The starting design is a nanobody that lies against a YCII-related domain-containing protein from unclassified Elusimicrobiota.

Target: MVYVITMKMKEGKTFEPGVIQRHVEHLRSLDDNGRLVVCGPFKDGKGGMVVLRAQSQEEAEGMAKQDPFVAEGFEDYEVRELVAANRNNNYLLDSKQA

Starting nanobody: QVQLVESGGGLVQAGGSLRLSCAASGYTSNIVWMGWFRQAPGKEREGVAAMFLIVDRPLYADSVKGRFTISRDKGKNTVYLQMDSLKPEDTATYYCAAERLTTDSGKAVHWGQGTQVTVSS

Predicted complex (target, then binder):
């Protein structure tokens, strides 16, 4: 299943030097384990997104909590399951309930 | 290697202004932010302001919001800190810092030597 994690800097926080490097190392580990779909900062500067493959909401929330941005107290996060729509399922038109 | 060169510190009366600059040179690809930290005697080093370069987003500590402005020169790896309405509490050594992402065990965070800002009452 696919989960969208959005992250936003907590009000009044600056960041710890080196936390972005630790975040990138975390992302590489997720990618090496086949969990990372896509990630990056939003161009408007208002947070960022990490899209993951996980077995449950609980697993995805655990993965979000392990992100250095979250674990070190710099960002708030939200985790939402995404029902994937793509060429493989004809953008959900192959659903029996469509 | 990344080298950071600061300038612009000095002595100013309360209510006055100073402008700090910091230029990065050397291997400057993959710098993701540049900014300033400060340290007063007997206190921990604290973040003041930073510029996320990819998205051009400034961040400020609450204590300086509305008084300090970080900006950058897009043609150069140079950031500026305009410090207005200075208070004696702003007295500190100001350090430029930058984080450059690396794929090896090299140092990611680089620091300047610091410049003194002294605000007299």
């Amino acid at each position: 299943m696919v989960y969208v994690i959005t992250m936003k800097m907590k009000e009044g926080k600056t960041f710890e030097p080196g936390v972005i490097q630790r975040h990138v190392e975390h992302l590489r580990s997720l990618d090496d384990n086949g969990r990372l779909v896509v990630c990056g900062p939003f161009k408007d500067g208002k947070g960022g997104m990490v899209v993951l493959r996980a077995q449950s909401q609980e697993e995805a929330e655990g993965m979000a909590k392990q992100d250095p941005f979250v674990a070190e107290g710099f960002e708030d996060y939200e985790v939402r399951e995404l029902v994937a729509a793509n060429r493989n399922n004809n953008y959900l038109l192959d659903s029996k309930q469509a | 290697q990344v080298q950071l060169v600061e300038s612009g510190g000095g002595l100013v009366q309360a209510g006055g202004s100073l402008r700090l600059s910091c230029a990065a040179s050397g291997y400057t690809s993959n710098i993701v932010w540049m900014g300033w930290f400060r340290q007063a005697p007997g206190k921990e080093r604290e973040g003041v302001a930073a510029m996320f370069l990819i998205v051009d987003r400034p961040l400020y500590a609450d204590s300086v919001k509305g008084r300090f402005t970080i900006s950058r020169d897009k043609g150069k790896n140079t950031v500026y800190l305009q410090m207005d309405s200075l208070k004696p509490e702003d007295t500190a050594t100001y350090y430029c810092a930058a984080e450059r992402l690396t794929t090896d065990s090299g140092k990611a965070v680089h620091w300047g030597q610091g410049t003194q800002v002294t605000v007299s009452s």

Numbering is sequential along each chain, not by an antibody scheme. The nanobody's CDR1, CDR2 and framework gather around target loop residues F15 and P17. CDR3 follows the helix carrying target I20, Q21 and V24, while CDR2 also reaches target P41, K43 and G45. Every structure and outcome here comes from computation, not from the bench.

Each round modifies the template, the best design so far. Substitutions are always in the nanobody, and the residues they contact are the target's.

## Round 1

W33Y changes a CDR1 residue resting on F15 and P17, and K107E a CDR3 residue with no consistent contact. The design ranks better and becomes the template. Y33 lies against F15 and I20 and hydrogen-bonds to the F15 backbone, while nanobody K65 gains a salt bridge to E11. E107 stays clear of the target, making tyrosine the likelier contributor, though the pair is not separated.

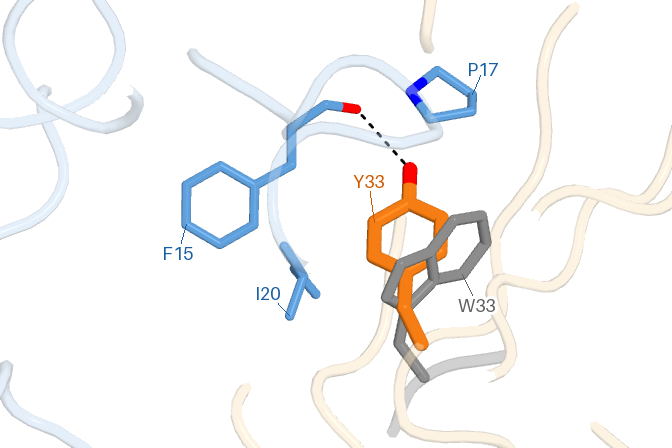
W33Y beside target F15, P17 and I20, with the old side chain gray, the new one orange and target residues blue. Throughout, dashed lines are the polar contacts of just the one model drawn; the description keeps to bonds found in a majority of the models.

## Round 2

In CDR2, F52M replaces a ring touching F15 and I20, and R57K an arginine hydrogen-bonded to the G45 backbone. Computed binding goes up, and both are kept. M52 retains the ring's partners, and K57 still touches G45, without the bond. Nanobody Y33 also loses its bond to F15. Flexible methionine may fit more comfortably, but the contacts do not explain the gain.

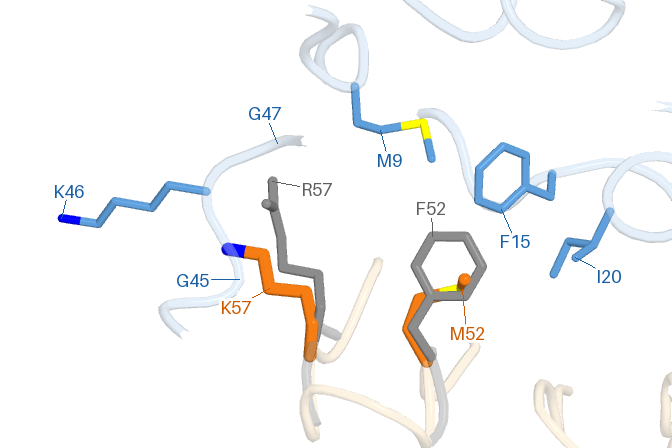
F52M and R57K with target residues including F15, I20 and G45.

## Round 3

A50T alters a CDR2 residue grazing T14, and T102A a CDR3 residue whose backbone bonds to Q21 and R28. Predicted binding is much weaker. A102 keeps only the Q21 bond, and T50 brushes T14 and F15. Nanobody Y33 loses the template's bond to the T14 backbone, and M52 leaves I20. Crowding by threonine or a looser CDR3 could be responsible.

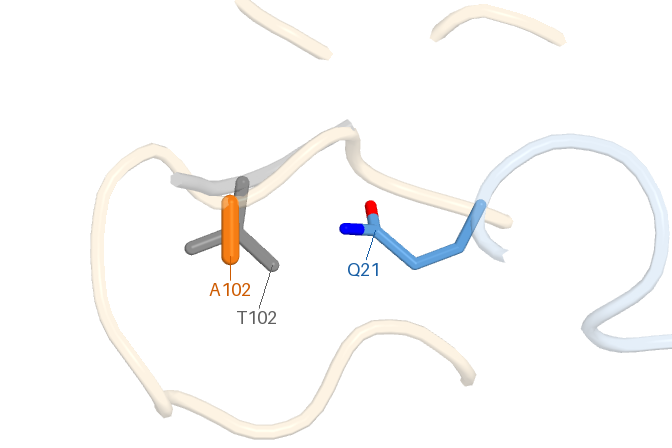
T102A next to target Q21.

## Round 4

Y33R replaces the tyrosine that touches F15 and I20 and bonds to T14, while A108G trims a CDR3 methyl group meeting Q21. This variant ranks far worse. R33 retains the nonpolar partners but bonds to the E16 backbone instead, and G108 loses contact. A charged chain may suit this greasy patch poorly, although this round alone cannot assign the loss.

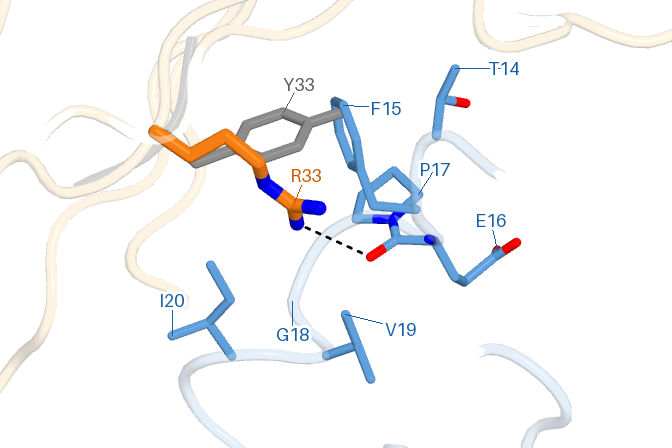
Y33R along the target stretch from T14 to I20.

## Round 5

V109R comes alone, at a CDR3 valine sitting against P17. Computed binding drops sharply. The complex is now too uncertain for contacts to be read. Arginine plausibly brings an unwelcome charge to a nonpolar spot, with target R22 nearby.

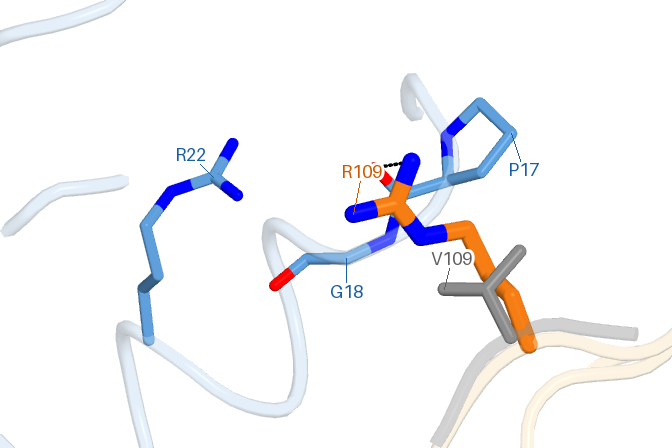
V109R near target P17, G18 and R22.

## Round 6

A108G returns by itself, again removing the methyl beside Q21. Predicted binding is stronger, giving a new template. G108 has no lasting contact, but nanobody L101 now reaches Q21, so glycine may let CDR3 settle differently. Since round 4 used the same starting point, its loss can be traced to Y33R.

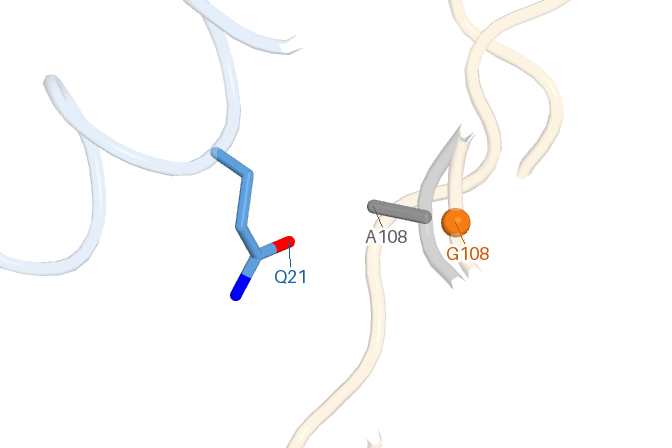
A108G beside target Q21.

## Round 7

L59G removes a CDR2 side chain covering M9, T14 and F15, and R100K changes a CDR3 residue skimming Q21. The pair ranks much worse. G59 only grazes T14, while K100 remains as peripheral as the arginine. Lost nonpolar contact at 59 is the likely cost.

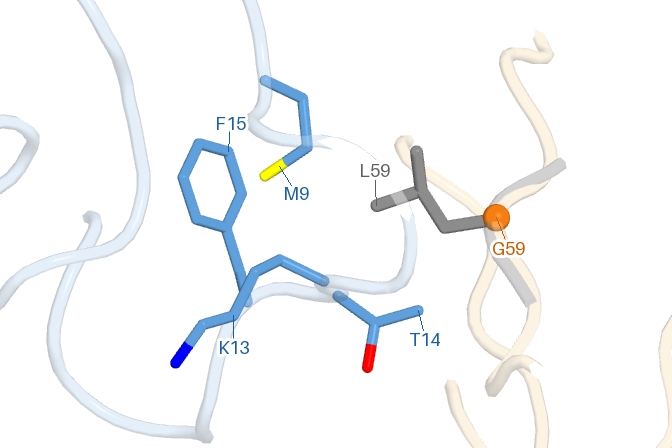
L59G with target M9, K13, T14 and F15.

## Round 8

Both changes fall in CDR3: L101I at a leucine touching I20, Q21 and V24, and V109L at the valine on P17. Predicted binding is far weaker. L109 keeps P17, whereas I101 holds I20 and V24 but loses Q21. Isoleucine branches closer to the backbone and may fit the helix less well, though either substitution could matter.

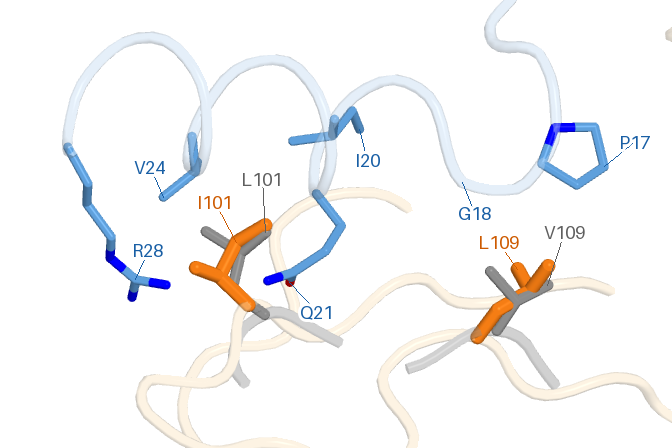
L101I and V109L with target residues including P17, I20, Q21 and V24.

## Round 9

M52R replaces the methionine on F15 and I20, and L59I the leucine spanning M9, T14 and F15. Computed binding goes down steeply. R52 keeps only F15 and I59 only T14, while nanobody Y33 and E99 lose backbone bonds to T14 and I20. A charge at one site and altered branching at the other probably disturb the same nonpolar cluster.

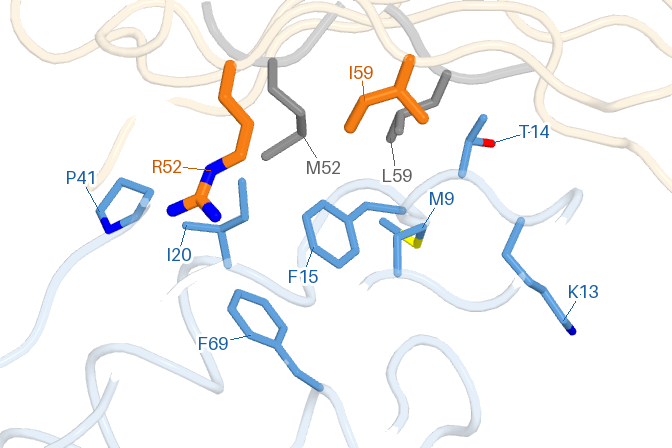
L59I and M52R among target residues including M9, T14, F15 and I20.

## Round 10

L59F puts a ring in place of the leucine on M9, T14 and F15, paired with R100K at the marginal Q21 contact. The result ranks far below the template. F59 reaches M9 and T14 but misses F15, and nanobody M52 slips off I20. Leucine's shape seems to matter, although R100K, shared with round 7, could contribute to both losses.

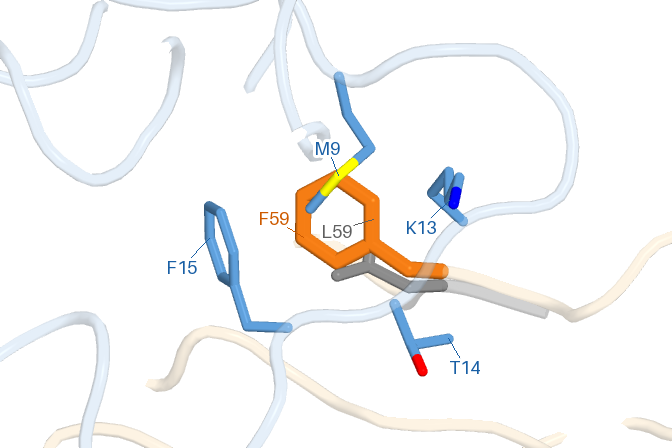
L59F with target M9, K13, T14 and F15.

## Round 11

A97L and V109Y enlarge CDR3 residues near P17, which the alanine grazes and the valine rests on. Computed binding rises, and this becomes the template. L97 now presses against P17, and Y109 covers P17 and G18. Nanobody Y33 shifts its bond from T14 to F15, and D62 no longer sits close to the like-charged E11. Fuller burial of the proline probably helps, but neither substitution earns the credit alone.

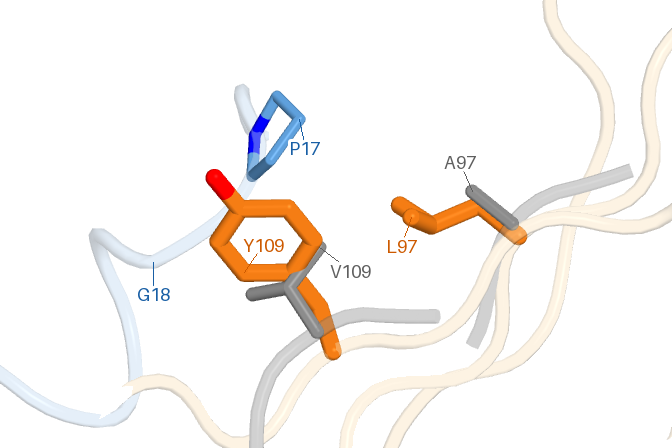
V109Y and A97L around target P17 and G18.

## Round 12

D104H changes a CDR3 residue whose backbone bonds to Q21, and Y109L the tyrosine over P17 and G18. Predicted binding is about the same, so the template stays. H104 loses contact, while L109 keeps both partners. Position 109 apparently needs no ring, which casts more suspicion on L101I in round 8, albeit on a different template.

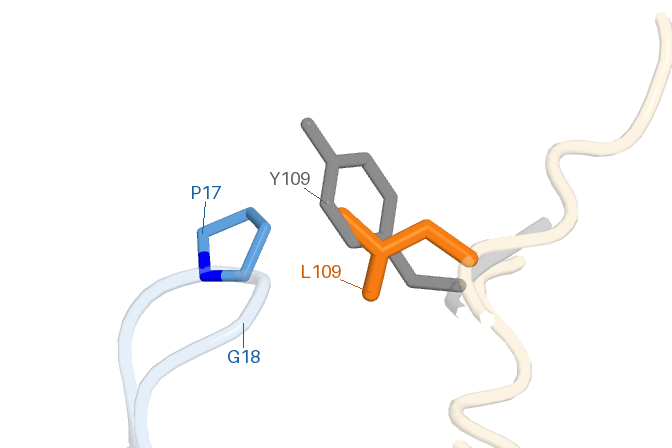
Y109L against target P17 and G18.

## Round 13

V55W enlarges the CDR2 valine that meets P41, K43 and G45, and L59Q makes the leucine on M9, T14 and F15 polar. The design ranks far worse. W55 retains only P41. Q59 keeps leucine's partners and adds a bond to the F15 backbone. Tryptophan may be too bulky, or the new bond may not repay the cost of burying an amide.

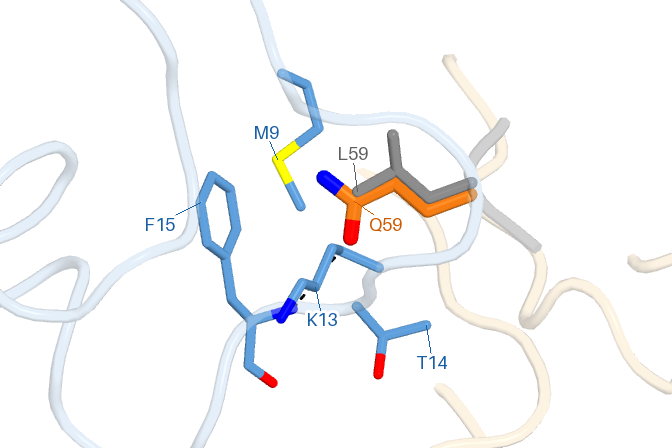
L59Q with target M9, K13, T14 and F15.

## Round 14

S29G alters a CDR1 residue with no regular contact, and T102V the threonine whose backbone bonds to Q21. Computed binding holds roughly level, and neither is adopted. G29 remains uninvolved, and V102 preserves the bond, as expected for an interaction that does not use the side chain.

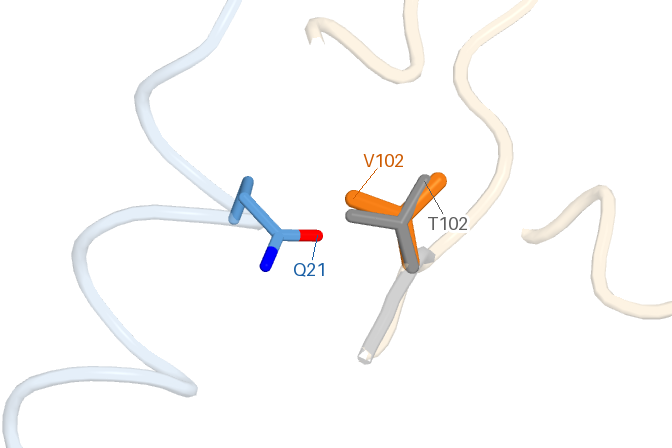
T102V next to target Q21.

## Round 15

V55Y replaces the valine on P41, K43 and G45, and T103E a CDR3 threonine brushing R28. Predicted binding is much weaker. Y55 loses K43, although nanobody K57 gains a bond to G45. E103 forms no salt bridge with R28 despite the opposite charge. A ring may be too large at 55, though the glutamate's effect is not separated.

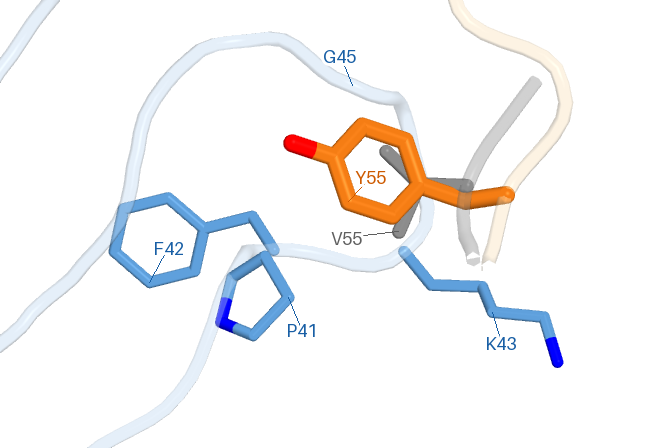
V55Y with target P41, F42, K43 and G45.

## Round 16

Y33Q changes the tyrosine that bonds to F15 and touches F15 and I20, while Y109F removes a hydroxyl from the ring over P17 and G18. This design ranks worse. F109 keeps its partners, but Q33 holds only I20, and nanobody E99 no longer lies against G18. Losing the grip on F15 is the likelier cause.

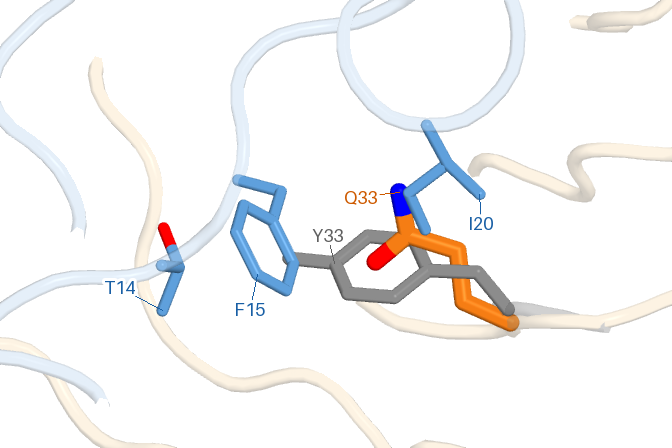
Y33Q beside target T14, F15 and I20.

## Round 17

Y33F strips the hydroxyl from that same tyrosine on F15 and I20, and R100E reverses a charge at the fringe of Q21. Computed binding falls a long way. F33 keeps the nonpolar contacts without the backbone bond, and E100 still just skims Q21. The hydroxyl may be important, but so may the charge reversal.

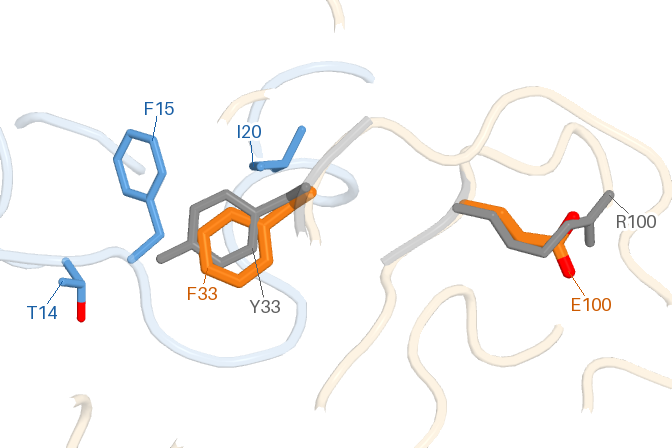
Y33F and R100E, with target T14, F15 and I20.

## Round 18

In CDR2, I54V shortens a residue grazing P41 and K43, and K57H replaces the lysine against G45. The variant ranks about the same, leaving the template in place. V54 brushes only K43, and H57 adds a bond to the G45 backbone. As in round 2, the ranking does not follow that bond.

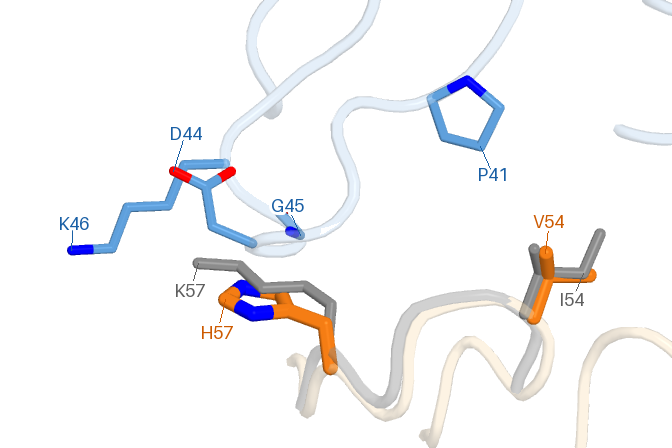
K57H and I54V near target P41, D44, G45 and K46.

## Round 19

V55F replaces the valine on P41, K43 and G45, and L101F the leucine on I20 and V24. Predicted binding is far weaker. F101 keeps both partners, while F55 loses K43, as tryptophan and tyrosine did. That pattern suggests rings fit poorly at 55, though each came with another substitution.

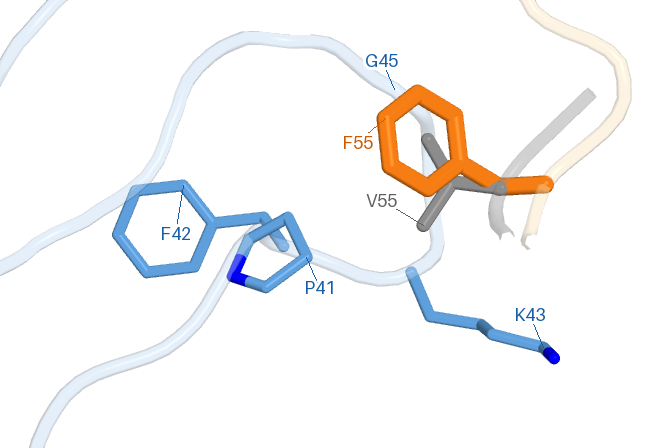
V55F with target P41, F42, K43 and G45.

## What the target asks of a binder

The best design is the round 11 template, carrying W33Y, F52M, R57K, A97L, K107E, A108G and V109Y. It ranks far better than the start, and its interface is predicted with confidence.

Final nanobody: QVQLVESGGGLVQAGGSLRLSCAASGYTSNIVYMGWFRQAPGKEREGVAAMMLIVDKPLYADSVKGRFTISRDKGKNTVYLQMDSLKPEDTATYYCLAERLTTDSGEGYHWGQGTQVTVSS

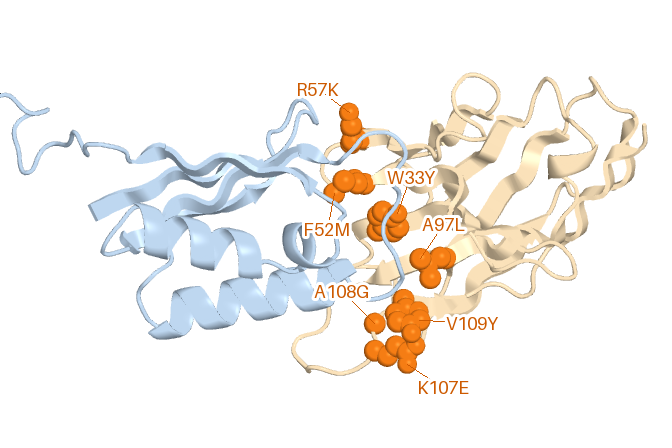
The final complex, with the target pale blue, the nanobody pale orange and side chains that differ from the start as orange spheres.

The predictions favor close nonpolar cover of target F15 and P17. Around F15, that means nanobody Y33, offering both a ring and a hydrogen bond, with methionine at 52 and leucine at 59. Around P17, it means leucine at 97 and an uncharged, hydrophobic residue such as tyrosine or leucine at 109, supported by framework F37 and W111.

Along the target helix, they favor leucine at nanobody 101 against I20 and V24, with glycine at 108. Nanobody E99 bonds to the backbone of G18 and Q21, and the backbone of T102 also bonds to Q21. At the edges, compact nanobody V55 fits against P41, K43 and G45, and K65 pairs with E11. Positions 29, 54, 57 and 104 appear more forgiving.

The clearest thing to avoid is arginine at nanobody 33 or 109. With less certainty, since these changes came in pairs, the predictions also disfavor arginine at 52, rings at 55, and replacing Y33, L59, R100 or L101.